A binder for this site on the L-rhamnose mutarotase of Georgenia faecalis faces two chemical tasks. It must cover a helical surface where nonpolar side chains alternate with small residues and accessible backbone, and it must fit an adjoining pocket lined with aromatic and polar groups. Burying such surfaces releases water, but any polar group buried along the way needs a new partner.

The target sequence: MAGELTAFMYVLEDGAGEEYDARHAQVWPEIVELMRGAGVEWYRLWRRDALVVGLMSSREPFRTTHDFLATHPVQVAWSGTMAHLFRETTDADGAPLVLREVFDLAHP

The starting binder, a 94-residue miniprotein: EELDFDLDDDDEDDSETAKEIKEGFAEYLKNVLKELKENNVDLDKDVKKEIKKYYKEVKKSKSLEDFLEIIQRIIQVLKDNLGDKIKLRFTFNL

A model of the two together, with the target as the first chain:
Amino acid sequence: MAGELTAFMYVLEDGAGEEYDARHAQVWPEIVELMRGAGVEWYRLWRRDALVVGLMSSREPFRTTHDFLATHPVQVAWSGTMAHLFRETTDADGAPLVLREVFDLAHP
Amino acid sequence: EELDFDLDDDDEDDSETAKEIKEGFAEYLKNVLKELKENNVDLDKDVKKEIKKYYKEVKKSKSLEDFLEIIQRIIQVLKDNLGDKIKLRFTFNL
């Protein structure tokens, strides 16, 4: 396995879910190419109401890949189009809302 | 002095995606200004002048490649001067 899977979350504004879903039917090819070029190997998002949960793996460690993506102009532009949908995407230190793994059946 | 991130639509052959990218960056910058105001953070005059210069170049750019290169310069100026000063940080959000 190239590295650990990282689980993370976002909190959307109330009522933003339909627009959030619709935006992801139209993800820019430039974002997809950027993510693949940065070494993202697996990336899926799930939503229930305002809660979005994501799972990502990449060839390089999560923080390295995240920090590269975070300052890329295509991603910054994407975030600009999405900002009105998000209520919370980072903790108080500006870090992504990474979820703590509390159980792994393969290593109980 | 004042930073104004209004768009001009003078790119006759822009794809729909290129237009969205330009609009997204303009909206990002508006959000940065809003957060600066909310946190009473004032940018140095030299920093504002540099950002204004690059943004004028962005508005005149004729290709997406040129646009993105200039945007990277703006992003770097913001990163260098705003690091920990505001809650709006550079994060990857899809």

The binder's first helix lay across the target's W28, V76, A77 and G80, and its third helix covered the target's T71, P73 and V74. Its C-terminal tail entered the pocket, with the last residue, L94, among the target's H24, M35, Y43, L45 and W78. All structures and binding effects described here were computed, and none was measured. Each variant was built on the best design so far, and edits always refer to the binder.

With I21M, R89K and N93P, affinity was predicted to stay about the same. Methionine kept isoleucine's contacts with the target's W28 and A77 and added E30. Lysine lost arginine's hydrogen bond to the target's D93 backbone, while proline left the target's Y10, F86 and T89 for M35 and L69, with a backbone hydrogen bond to W78. Gains and losses may have cancelled, and the starting design was retained.

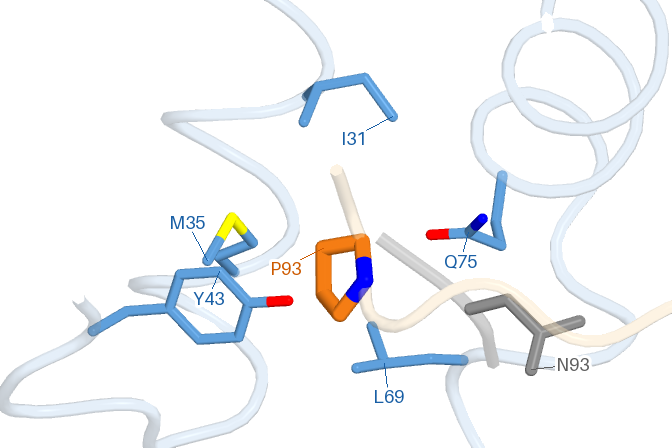
N93P near the target's M35, Y43 and L69, with the old binder laid onto the new pose, the old side chain gray, the new one orange and target residues blue. The close-ups each come from a single predicted structure, whose polar contacts are dashed; the text follows the consensus of the predictions, so the two can differ.

I21P and F25M probably impaired binding severely. Position 21 left the target's W28 and A77 for T81, and the binder's E20 also lost W28, although M25 kept the target's V76 and gained G80. Proline lacks the amide hydrogen a helix needs, so it may have disturbed this part of the first helix.

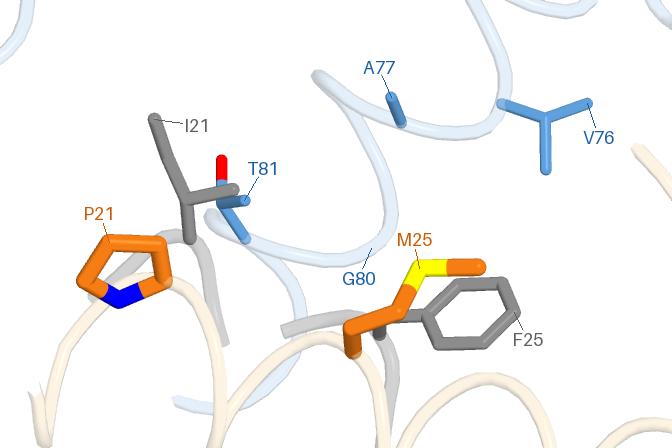
I21P and F25M beside the target's V76, A77, G80 and T81, with the old binder laid onto the new pose.

Once G24F, Q72F and L94M were introduced, predicted binding was far weaker. The complex could not be modelled reliably, so the new contacts were unknown. The binder's G24 had only grazed the target's A77, G80 and T81, where a phenyl ring might not fit, but the edits facing the target's P73 and the pocket could also have contributed.

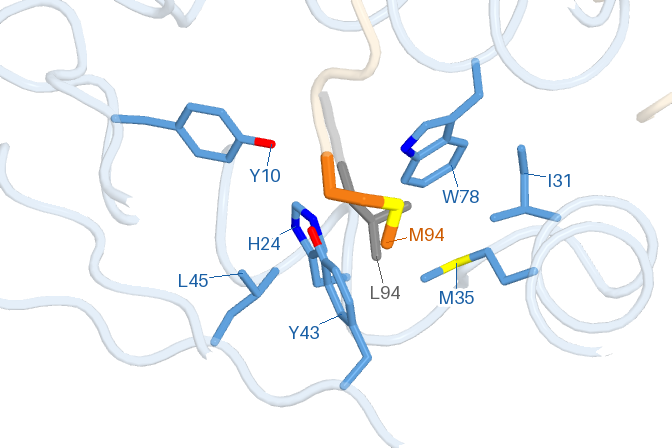
L94M among the target's H24, M35, Y43, L45 and W78.

Following G24H and F92Y, the binder was expected to bind far less tightly. Histidine pressed against the target's V76, S79 and G80, and the binder's E20 and I21 lost the target's W28. Tyrosine left phenylalanine's site by the target's H66, L69 and A70 and hydrogen-bonded to the backbone of S79 and A83. The new bonds apparently did not make up for the displaced contacts.

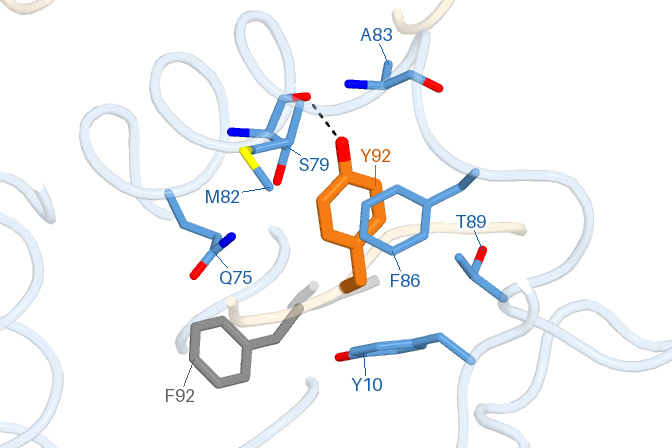
F92Y near the target's Y10, S79, A83 and F86.

For E20D, Y28V and L94Y, the computed verdict was a greatly impaired binder. No dependable arrangement of the complex emerged. Aspartate shortened a side chain that had hydrogen-bonded to the target's W28, valine replaced a ring resting on its V76, and tyrosine demanded more room in the pocket. Any of these could have been costly.

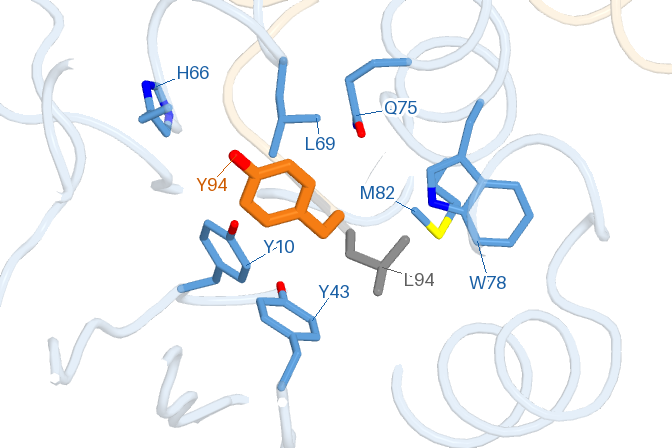
L94Y with the target's Y10, Y43, Q75 and W78.

With F25K, Q72L and I75T, predicted affinity fell sharply. The binder's placement was again too uncertain to interpret. The original residues had covered the target's T71, P73 and V76, and putting charged lysine and polar threonine in place of hydrophobic side chains plausibly stripped this patch of nonpolar partners.

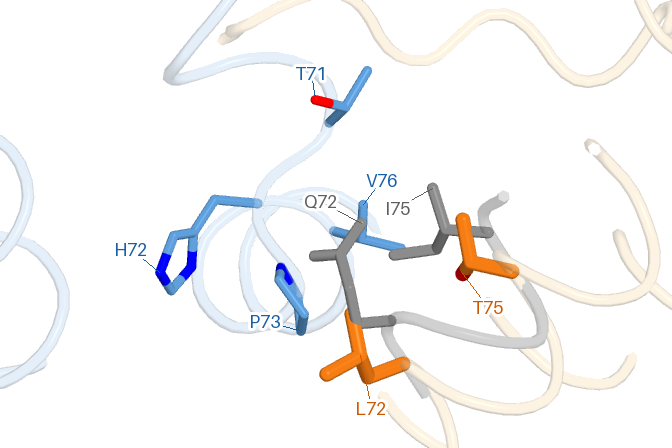
I75T and Q72L near the target's T71, P73 and V76.

T17F and Q72F probably impaired binding. F17 kept threonine's contact with the target's W28 and added E30, while F72 touched the target's P73 just as glutamine had. Aromatic rings often pair well with tryptophan and proline, and these contacts did not explain the decline.

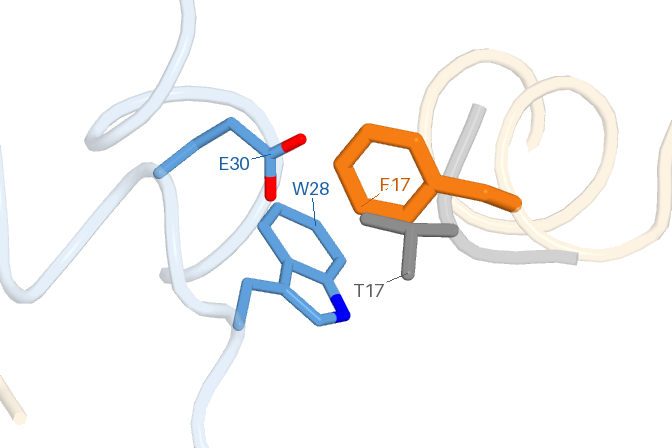
T17F beside the target's W28 and E30.

Once I21R and I75L were made, the modelled binder held the target more loosely. Arginine formed a salt bridge with the target's E30 but gave up A77, and leucine kept the target's P73 and V76 but lost T71. The binder's E20 also paired with the target's R23. Exposed ion pairs compete with water and may have been poor compensation for the lost packing.

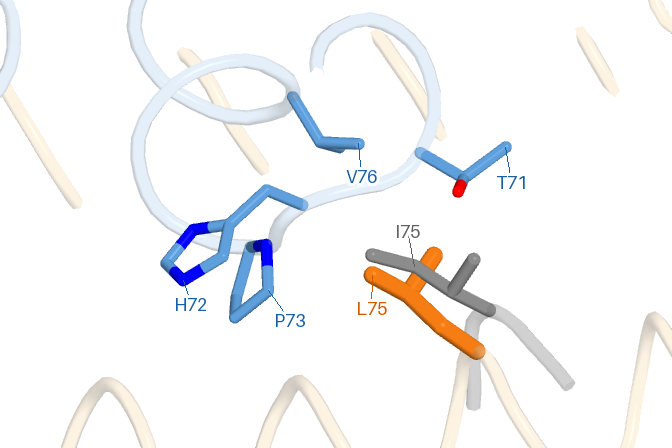
I75L facing the target's T71, P73 and V76.

Following I21M, E27N and Y28Q, the binder was predicted to bind more tightly. Methionine added the target's E30 and V74 to W28 and A77. Where glutamate and tyrosine had simply rested on the target, N27 hydrogen-bonded to its G80 backbone, and Q28 to its V76 backbone and to S79. The binder's E20 gained a salt bridge with the target's R23. Neutral amides are well suited to accessible backbone groups, which may explain the gain, although no edit was tested alone. This became the best design so far, and all three edits were carried forward.

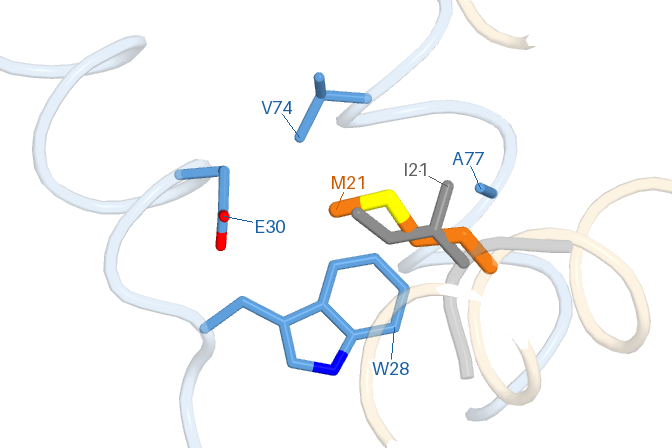
I21M among the target's W28, E30, V74 and A77.

For T17S and T91H, the predicted verdict was an improved binder. Serine gave up threonine's contact with the target's W28. At position 91, a hydrogen bond to the target's H66 gave way to a histidine ring lying against S79, A83, F86 and T89, and the binder's N93 gained a backbone hydrogen bond to that S79. A better-seated tail probably outweighed small losses along the first helix, including Q28's bond to the target's S79. Both edits were kept, making this the best design so far.

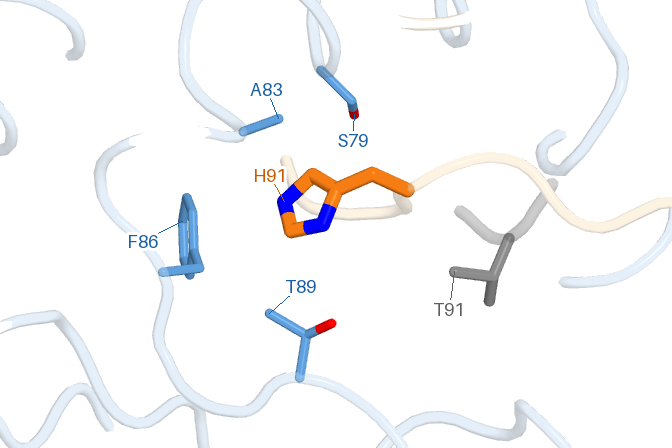
T91H against the target's S79, A83, F86 and T89, with the old binder laid onto the new pose.

With Q72D, K79S and F90L, affinity was expected to decrease. Aspartate still touched the target's P73, but serine lost lysine's hydrogen bond to the target's T71, and leucine kept only V76 of the target residues that phenylalanine had covered. Both shorter side chains thus withdrew from the target's T71, a plausible cause of the decline.

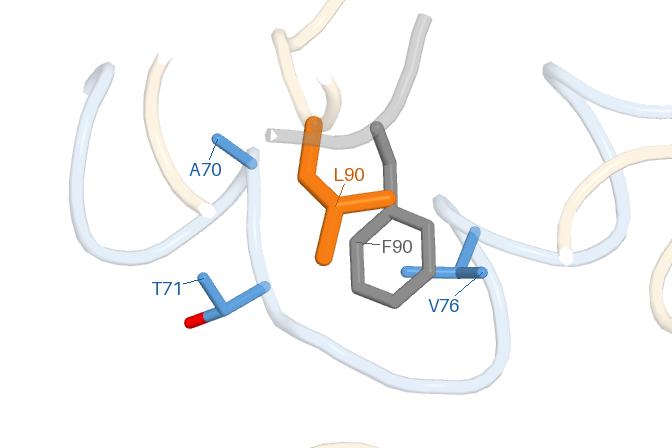
F90L near the target's A70, T71 and V76.

D11N and K30R probably weakened binding. Neither position made lasting contact with the target before or after. The tail shifted, with the binder's N93 losing its hydrogen bonds to the target's S79 while L94 gained the target's W78, but the contacts did not reveal how these edits caused that.

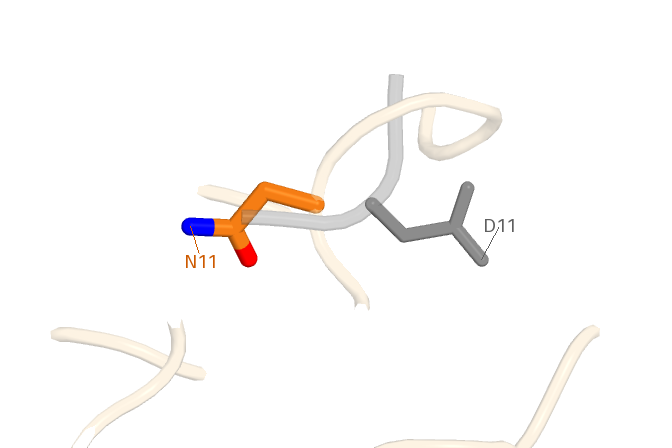
D11N, with no target residue close enough to be drawn.

Once F25Y, N31I and L94D were introduced, predicted binding was far looser. Y25 still rested on the target's V76, and I31 only brushed its A83, as asparagine had. Aspartate hydrogen-bonded to the target's Y43 and Q75 but lost leucine's contacts with the target's I31 and M35, and the binder's K79 and F90 left the target's T71. Removing water from a carboxylate is expensive, and the new bonds may not have repaid it.

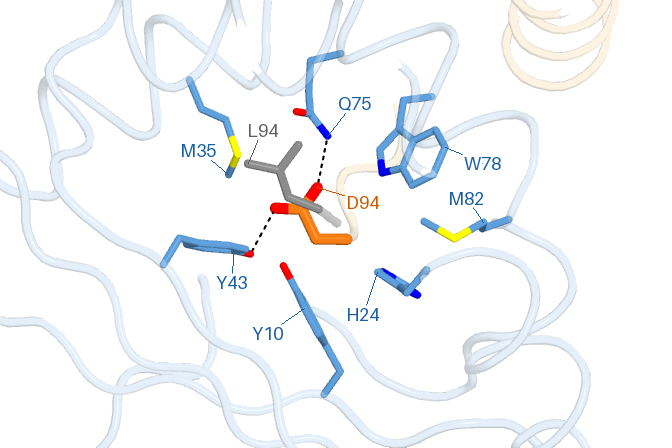
L94D among the target's Y10, H24, Y43 and Q75.

Following L68V, I71F and F92H, the binder was expected to bind less tightly. The shorter valine kept the target's P73 but lost V74. F71 reached the target's V76, which the binder's F25 relinquished, and histidine hydrogen-bonded to the target's H66 but lost L69. Thinner hydrophobic packing may have outweighed the new contacts.

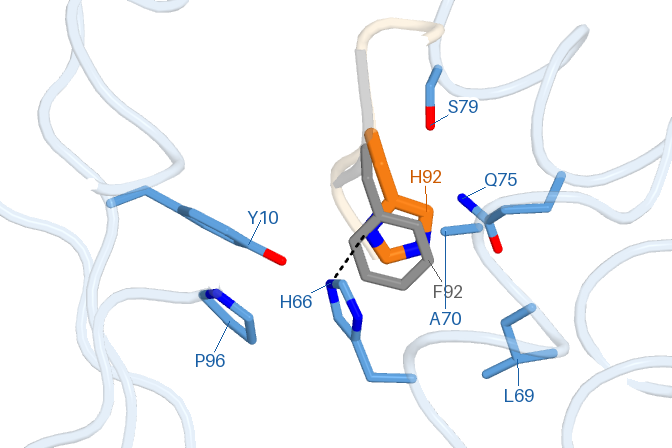
F92H beside the target's H66, L69, A70 and Q75.

For I71Y and I75Y, the computed verdict was a severely impaired binder. Y71 added the target's V76 and a hydrogen bond to its T71 backbone. However, Y75 and the binder's Q72 both lost the target's P73, and the binder's L68 lost the target's V74. Two large rings a helical turn apart probably pushed the third helix out of its close fit.

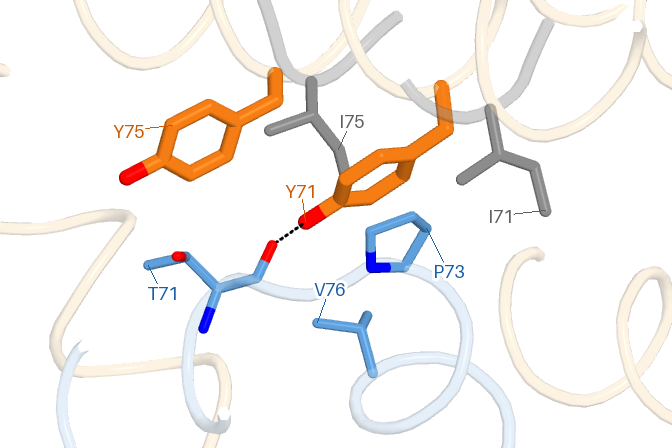
I71Y and I75Y over the target's T71, P73 and V76.

With G24L, N31I and Q72M, predicted affinity dropped steeply. No trustworthy model of the complex was obtained. Glycine had skimmed the target's V76, A77, G80 and T81, and leucine, like phenylalanine and histidine before it, may have been too bulky there. The edits facing the target's A83 and P73 prevented a firm attribution.

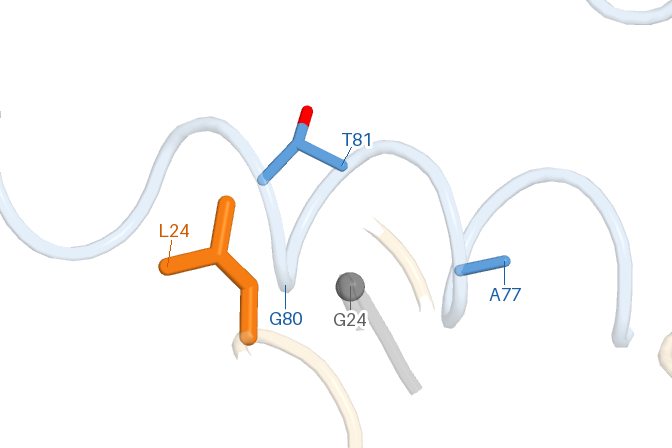
G24L facing the target's A77, G80 and T81.

N31K and N39S probably made little difference to binding. Lysine lost asparagine's marginal contact with the target's A83, and position 39 stayed clear of the target with either side chain. The binder's N93 lost a hydrogen bond to the target's S79 without apparent cost. Neither edit was kept.

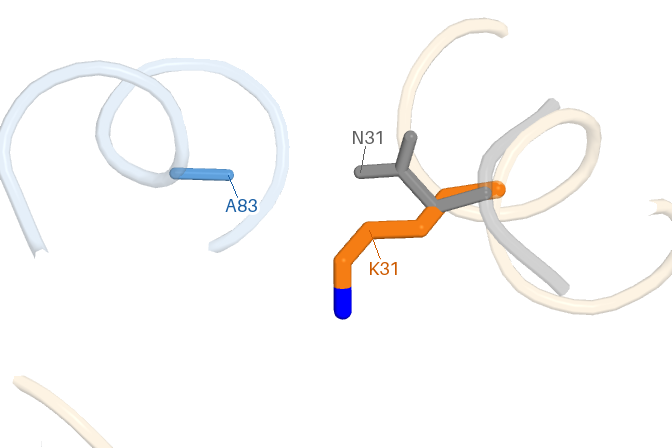
N31K near the target's A83.

The best design overall carried T17S, I21M, E27N, Y28Q and T91H. It was predicted to bind more tightly than the starting design, and its interface was modelled with confidence.

Its sequence: EELDFDLDDDDEDDSESAKEMKEGFANQLKNVLKELKENNVDLDKDVKKEIKKYYKEVKKSKSLEDFLEIIQRIIQVLKDNLGDKIKLRFHFNL

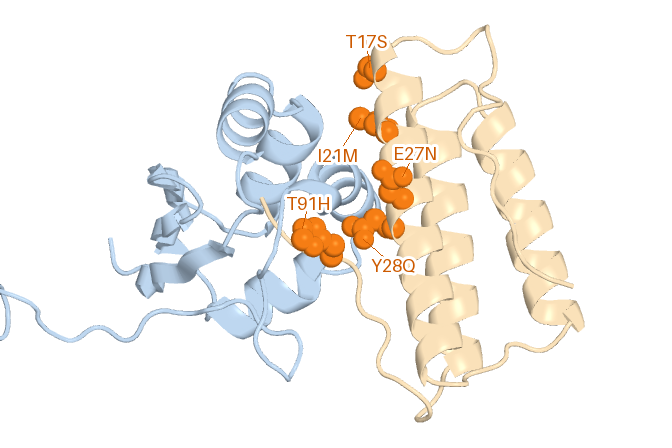
The whole final complex, with the target pale blue, the binder pale orange and the side chains that differ from the start as orange spheres.

The predictions favored a close nonpolar fit edged with well-placed hydrogen bonds, though edits always came in groups and preferences at single positions remained inferences. On the binder's first helix, they favored E20 reaching the target's R23 and W28, a flexible M21 over its W28, and F25 on its V76. Neutral amides at binder positions 27 and 28 suited the target's backbone at G80 and V76. Glycine appeared to suit binder position 24, since every variant with a bulky residue there fared far worse.

On the third helix, the predictions favored aliphatic L68, I71 and I75, together with Q72, around the target's P73, and a long K79 reaching its T71. In the tail, they favored F90 over the target's T71 and V76, H91 by its F86, F92 against its H66 and L69, N93 near its S79, and leucine at position 94 beside its M35 and Y43. They argued against proline in the first helix, added aromatic bulk over the target's P73, polar substitutes for the binder's F92, and a longer, aromatic or charged replacement for its L94. New hydrogen bonds and salt bridges were seldom enough when established packing was lost.